Minibinder mutations against a Pseudogymnoascus heterokaryon incompatibility domain-containing protein

Target sequence: MTSSAENYSDLCRAVRSGDNIEGLIQELSGETSINAIPDKERWSRVESTFRLERIYEEYRKEYVRSKEITNVVEAIIGPARFYLSDQVRLLVLQWGWTNLNELVPKNDCIVLIPVLMAGSVEVAVQERGSDRRTALTFTANSEFVIAGRCALWLAKGSKIVCVALCIGKNKE

Starting binder: MTLEEIEKLLDGAKTSEEKVKIIAANSMVFANAEGEDAKYSKKIQNKFPDEQNEVFKIFIKEEKENQ

Computed backbone of the complex, before any changes:
């Protein structure tokens, strides 16, 4: 049986960005230092810039104030006490497969907020170890919450630069 | 099947269509790769980029038709 639109909401979901986040992302996208991120870096801890710190702080405010993100995370990794990562990073998604468990624990979520996109914006999402899969269309006005147990697949010629955050379970 | 075995099948394939079928049948091996296997998976993708991309297009089309 192939996937249906509703059957794989536990792998990934799109959430519309808040207006403040959207504006900050647009400012970041205009910053030329972000465009110089090497194609070979899958995950980098970028030196804190004022814009990245502003994005993180605004996201944290929205996370605390809104249940939308926590409801999405709960749908993906189950009910728990969730923790928002204390670090914000840039992630470069390149064509081919990216195993998200190399970036975040498999029972956590990664939140991807696209900054710059080139090529195809279609992203295949595959739960590792199963035939469960779906597709996302990355857009500038959305945040993409994806289970760490998944791999992402991008088309040849595609590059997507994202602000990346982790929301995870209380790991005692 | 290992990534090395998949690469050998791809090297031996006579047509692009045959290579596409091999990649499609083994897509989960590429998706599951981690550590050194992730590097090897990337190497294979770069060696057969058009066939890999064709499998991606089929994958996306199928998933969008089911959504």
């Amino acid at each position: 049986m192939t996937s249906s639109a509703e059957n794989y909401s536990d792998l990934c979901r799109a959430v519309r960005s808040g207006d403040n986040i959207e504006g900050l992302i647009q400012e970041l996208s205009g910053e030329t230092s972000i465009n110089a991120i090497p194609d070979k870096e899958r995950w980098s801890r970028v030196e804190s810039t004022f814009r990245l710190e502003r994005i993180y702080e605004e996201y944290r405010k929205e996370y605390v104030r809104s249940k939308e993100i926590t409801n999405v995370v709960e749908a993906i990794i189950g009910p728990a006490r969730f923790y928002l990562s204390d670090q914000v990073r840039l992630l470069v998604l390149q064509w081919g497969w990216t195993n998200l468990n190399e970036l975040v624990p498999k029972n956590d979520c990664i939140v991807l907020i696209p900054v710059l996109m080139a090529g195809s914006v279609e992203v295949a999402v595959q739960e590792r170890g199963s035939d469960r899969r779906t597709a996302l269309t990355f857009t500038a006005n959305s945040e993409f919450v994806i289970a760490g147990r998944c791999a992402l697949w991008l088309a040849k010629g595609s590059k997507i630069v994202c602000v990346a955050l982790c929301i995870g379970k209380n790991k005692e | 099947m290992t990534l090395e075995e998949i690469e050998k099948l791809l090297d031996g394939a006579k047509t692009s269509e045959e290579k596409v079928k091999i990649i499609a049948a083994n897509s989960m091996v590429f998706a599951n790769a981690e550590g050194e296997d992730a590097k090897y998976s990337k190497k294979i993708q770069n060696k057969f980029p058009d066939e890999q991309n064709e499998v991606f297009k089929i994958f996306i089309k199928e998933e969008k038709e089911n959504q």

All structures and effects on binding here are a prediction model's estimates, not measurements.

In step 1, predicted binding with F59L worsened greatly. Phe59, in the binder's fourth helix, had rested against the target's Arg133 and Trp153. Leucine reached both, but probably suited their flat side chains less well than an aromatic ring. The binder's Glu62 also lost its salt bridge to Arg133.

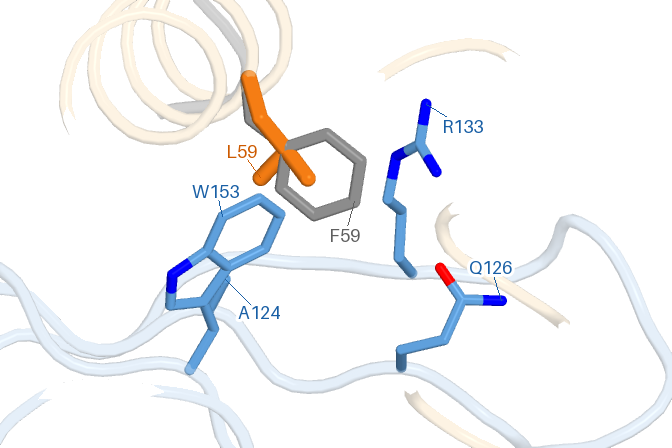
F59L beside Arg133 and Trp153, with the old side chain gray, the new one orange and target residues blue. Throughout, dashed lines are the polar contacts of just the one model drawn; some don't hold up in repeat predictions, and the text doesn't count them.

In step 2, A38K did not appreciably alter predicted binding and was not kept. Replacing a third-helix alanine that only grazed the target's Glu102, lysine formed a salt bridge there. It also approached the target's Arg42, whose like charge may have cancelled the benefit.

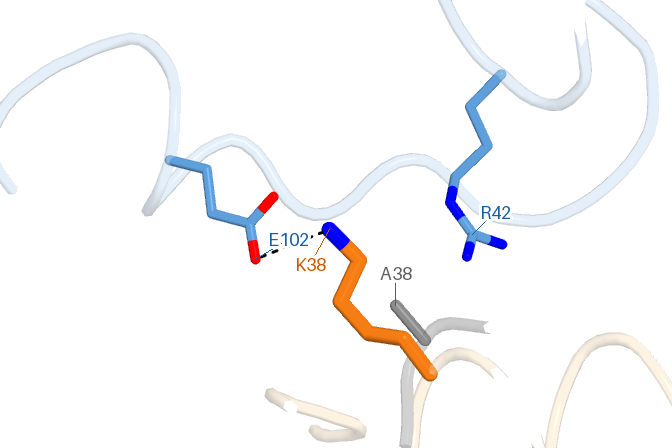
A38K with the target's Arg42 and Glu102.

According to the prediction, D50E with F59P made the binder far worse at holding the target in step 3. The variant could not be placed reliably. Proline probably disrupted the fourth helix while removing the ring, although lengthening Asp50, which had paired with the target's Lys156, may have contributed.

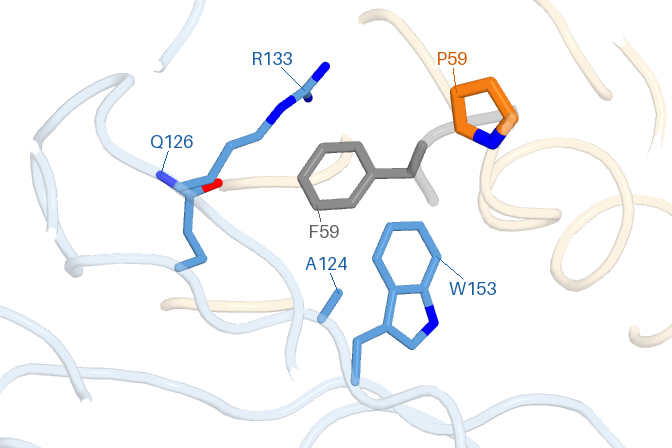
F59P laid onto the earlier pose, with the target's Arg133 and Trp153.

The step 4 binder, bearing M28N, F56M and E63M, was predicted to engage the target far less tightly than the best design so far. Asn28, in the second helix, hydrogen-bonded to the target's Gln126. In the fourth helix, Met56 kept phenylalanine's contacts with target residues Trp153 to Ala155 but lost Glu122, and Met63 could not preserve glutamate's salt bridge to Arg133. Nearby polar contacts disappeared too, leaving no single identifiable cause.

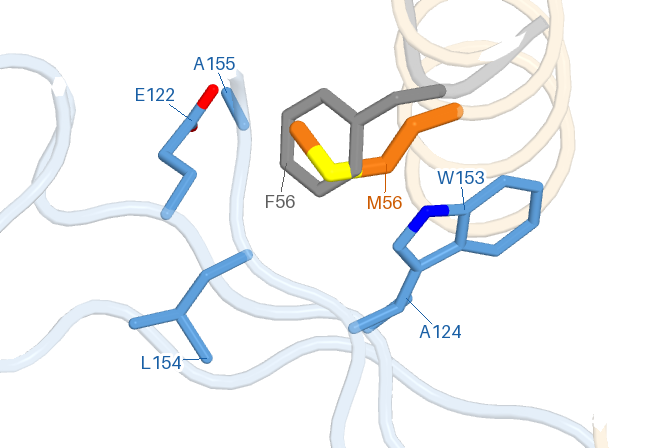
F56M with the target's Glu122, Trp153, Leu154 and Ala155.

After V55E in step 5, the binder was expected to bind about as before, and valine stayed. Both side chains lay against the target's Trp153, suggesting that this fourth-helix position was exposed enough to tolerate a charge.

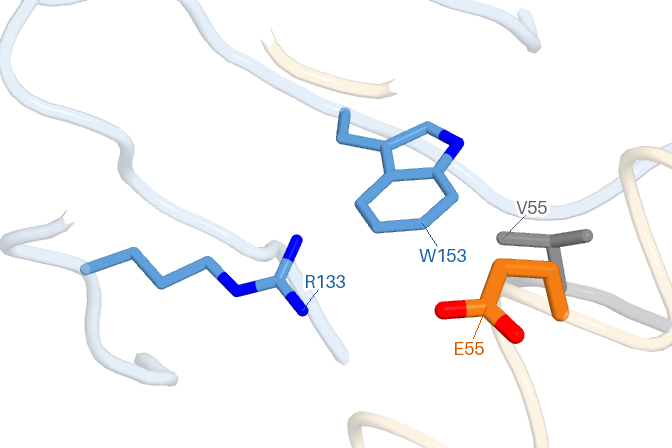
V55E with the target's Arg133 and Trp153.

In step 6, predicted binding with E34D and Q45L held, and neither was kept. The shorter Asp34, in a binder loop, gave up the salt bridge to the target's Arg128. Leu45, in the third helix, lost glutamine's hold on the target's Trp95 and Gly96 and its hydrogen bond to the Trp97 backbone. These contacts were apparently dispensable or offset by new ones elsewhere.

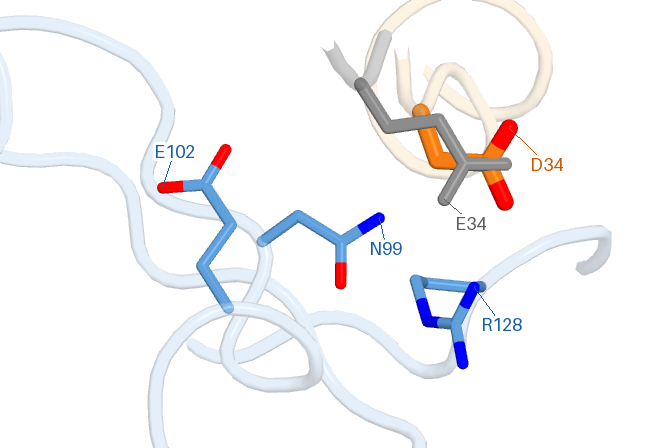
E34D with the target's Asn99, Glu102 and Arg128.

In step 7, N32D boosted predicted binding, and this variant became the best design so far. Like asparagine, the second-helix aspartate lay against the target's Arg128 and hydrogen-bonded to the Gly129 backbone. The unchanged contacts did not explain the gain, though a negative charge near arginine plausibly helped.

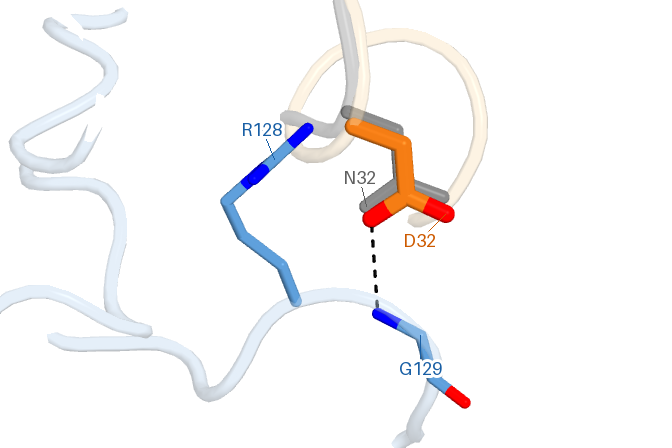
N32D with the target's Arg128 and Gly129.

According to the prediction, G35M with Q52R made the binder much worse at holding the target in step 8. Loop position 35 made no lasting contact either way. Arg52, in the fourth helix, reached further than glutamine, pairing with the target's Glu41 and lying against Trp95, Trp97 and Trp153. However, the binder's Ala31 lost Trp97 and its Asp32 lost the bond to Gly129. Crowding by arginine or loss of glycine's flexibility could have been responsible.

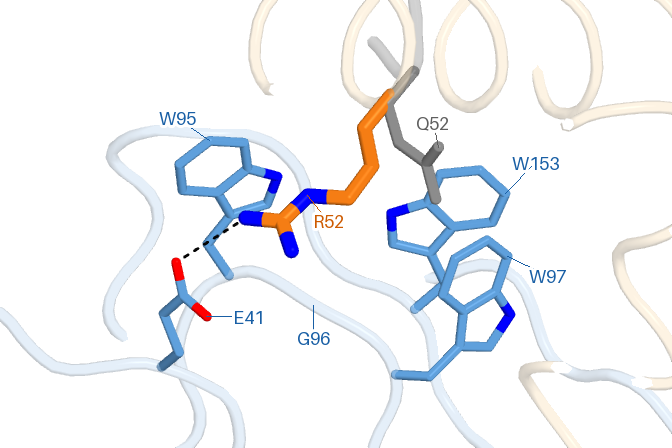
Q52R with the target's Glu41, Trp95, Trp97 and Trp153.

The step 9 binder, bearing A31E, D32S and N66D, was expected to engage the target much less tightly than the best design so far. Glu31 took over the bond to the target's Gly129 backbone but put a charge beside Trp97, while Ser32 only brushed Arg128. Asp66, late in the fourth helix, scarcely reached the target's Ser4. Moving the acid from position 32 to 31 may have been costly.

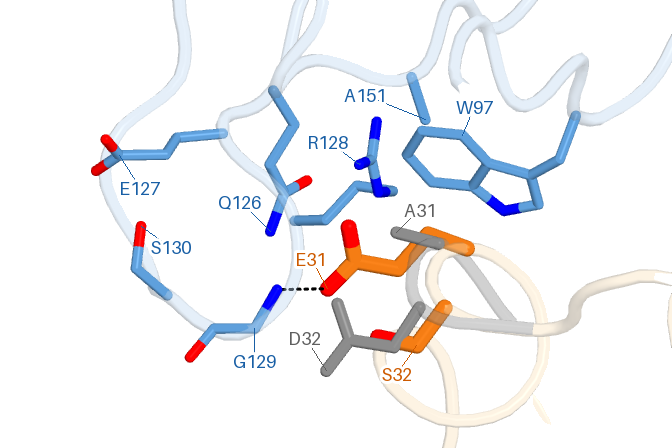
A31E and D32S with the target's Trp97, Arg128 and Gly129.

After E62L and Q67Y in step 10, the binder was predicted to bind more loosely. Leu62 could not replace the salt bridge to the target's Arg133, and the terminal Tyr67 lost glutamine's hydrogen bond to the target's Ala135 backbone. Neither settled against the target, so polar contacts were apparently lost without compensating packing.

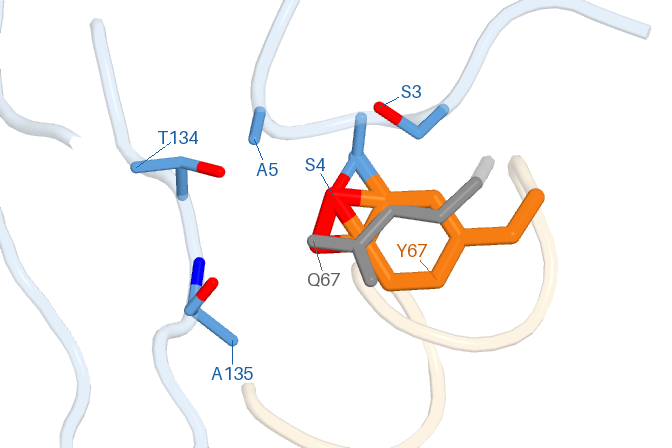
Q67Y with the target's Ser4, Thr134 and Ala135.

In step 11, predicted binding with S27Y and N46D improved, and both joined N32D in the best design so far. Each replaced a residue that had hardly reached the target. Tyr27, in the second helix, lay against the target's Trp97 and Gln126, while Asp46, in the third, formed a salt bridge with the target's Arg42 and a hydrogen bond to Trp95. Either the ring or the charge pairing could have driven the gain.

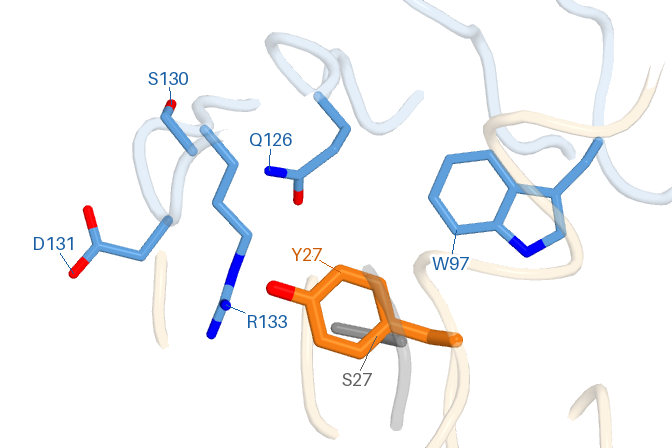
S27Y with the target's Trp97, Gln126 and Arg133.

In step 12, Y27F, A31F and E34D together sharply reduced predicted binding. Phe27 kept the target's Trp97 but exchanged Gln126 for Trp153, while Phe31 spread from Trp97 to Gln126, Arg128 and Ala151. Asp34 withdrew from the target's Glu102, and the binder's backbone bonds to Asn99 and Glu102 were lost. The bulk at position 31 may have displaced the helix and following loop.

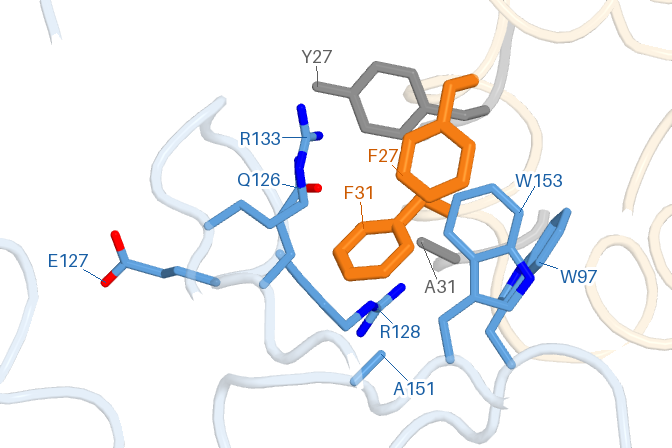
A31F and Y27F with the target's Trp97, Gln126, Arg128 and Trp153.

According to the prediction, D46V with E63K left the binder far worse at holding the target in step 13. No dependable binding arrangement emerged. Both mutations removed acids that had paired with target arginines, Arg42 and Arg133 respectively, and lysine may also have repelled Arg133.

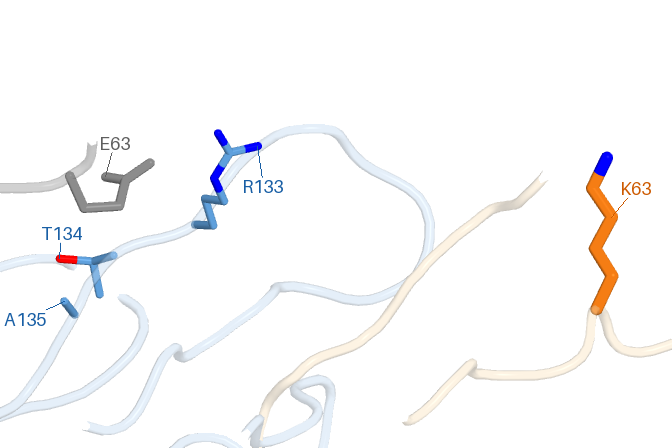
E63K laid onto the earlier pose, with the target's Arg133, Thr134 and Ala135.

The step 14 binder, bearing P49F, V55L and E63Q in its fourth helix, was modelled as engaging the target far less tightly than the best design so far. Phe49 still met the target's Trp95 and Lys156, and Leu55 still met Trp153. Gln63 stayed against Arg133 without the salt bridge. These modest contact changes did not clearly explain so large a drop.

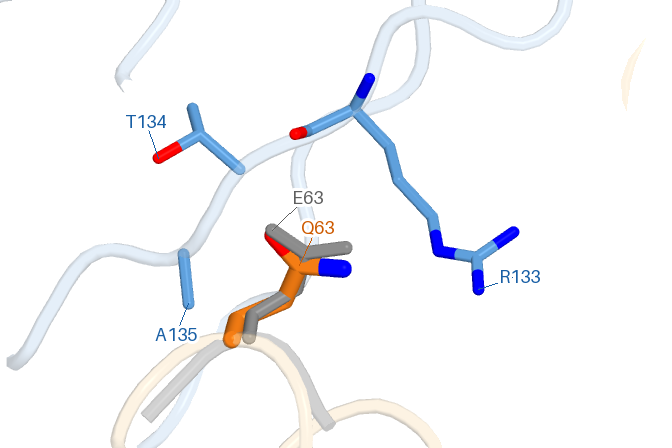
E63Q with the target's Arg133, Thr134 and Ala135.

After Q52F in step 15, the binder was expected to bind more loosely. Gln52 had by then settled against the target's Trp95 and Trp153, whereas phenylalanine only skimmed them. The rigid ring presumably fitted this space less well than the flexible glutamine.

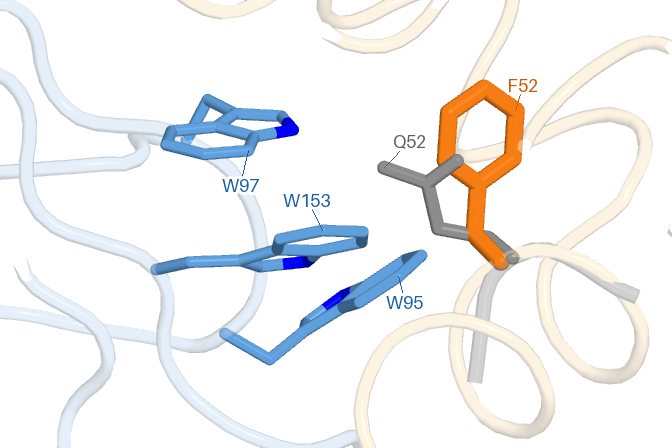
Q52F with the target's Trp95, Trp97 and Trp153.

In step 16, predicted binding with E34Q, Q45N and E63G improved, and all three were carried forward. Gln34 lay against the target's Asn99 and Glu102, removing a like-charge clash with the latter. Asn45 kept Trp95 but lost the bond to the Trp97 backbone. Gly63 gave up the Arg133 salt bridge, while the binder's Tyr27 gained a hydrogen bond to that arginine, Phe59 reached Trp97 and Ile60 reached Val123. Relieved repulsion or closer seating of the fourth helix may have helped. The bridge from position 63 was evidently not essential, so its loss alone was a doubtful explanation for earlier declines.

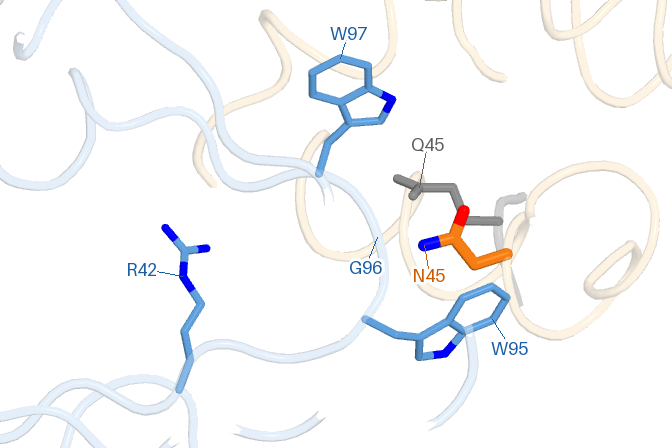
Q45N with the target's Trp95, Gly96 and Trp97.

In step 17, F30L, K64N and N66D together greatly reduced predicted binding. The variant's position on the target was uncertain. Beforehand, Phe30 in the second helix had rested on the target's Trp97, Lys64 had paired with Glu122, and Asn66 had touched Tyr8 and hydrogen-bonded to the Arg133 backbone. Disturbing any of these could have mattered.

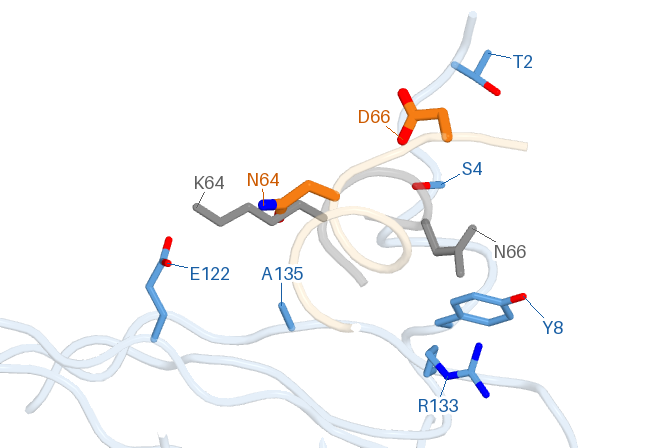
N66D and K64N laid onto the earlier pose, with the target's Tyr8, Glu122 and Arg133.

According to the prediction, P49F with F56L made the binder worse at holding the target in step 18. Phe49 lost the target's Trp95, and the smaller Leu56 lost Leu154. The binder's Asp50 and Asn53 both let go of the target's Lys156, suggesting that the start of the fourth helix had shifted.

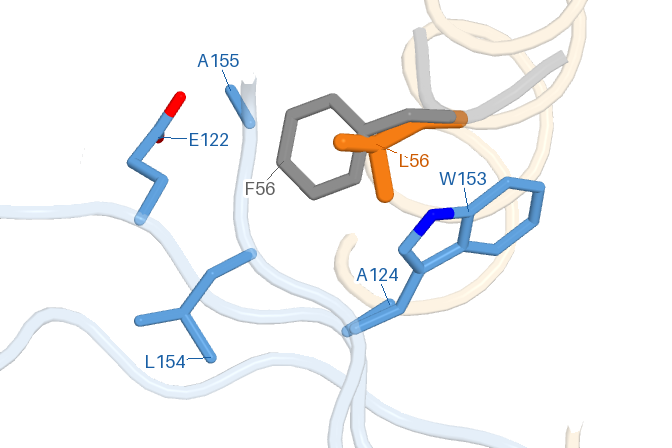
F56L with the target's Trp153, Leu154 and Ala155.

The best design overall came from step 16 and carried S27Y, N32D, E34Q, Q45N, N46D and E63G. It was predicted to bind far better than the starting design, with a confidently modelled interface.

Final binder: MTLEEIEKLLDGAKTSEEKVKIIAANYMVFADAQGEDAKYSKKINDKFPDEQNEVFKIFIKEGKENQ

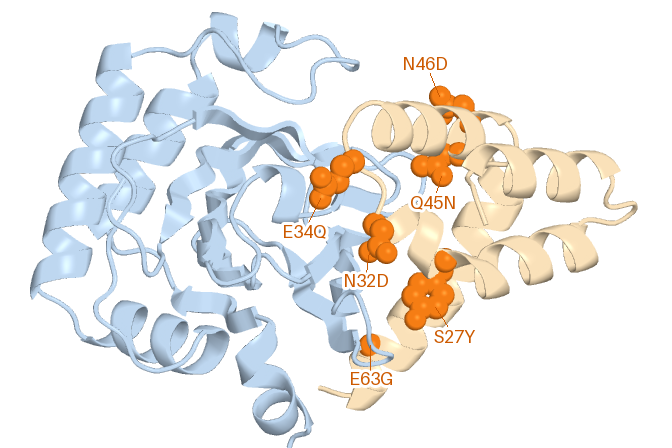
The final complex, with the target pale blue, the binder pale orange and side chains that differ from the start as orange spheres.

The predictions favored aromatic binder residues over the target's strands, most clearly Phe59 against Arg133 and Trp153. Tyr27 and Phe30 on Trp97, and Phe56 on Trp153, fitted this pattern but were changed only in combinations. Around them, the favored design placed acids near the target's basic residues (Asp32 by Arg128, Asp50 by Lys156, Glu62 by Arg133), Lys64 by the target's Glu122 and neutral Gln34 by Glu102. Asp46 arrived with a predicted gain, although its contacts did not persist in the final model.

Binder positions 38 and 55 each tolerated a charge, and position 63 could be glycine, at least alongside Gln34 and Asn45. The predictions argued against leucine at 59 and phenylalanine at 52 and, less directly, against enlarging Ala31, replacing Pro49 or putting proline in the middle of the fourth helix.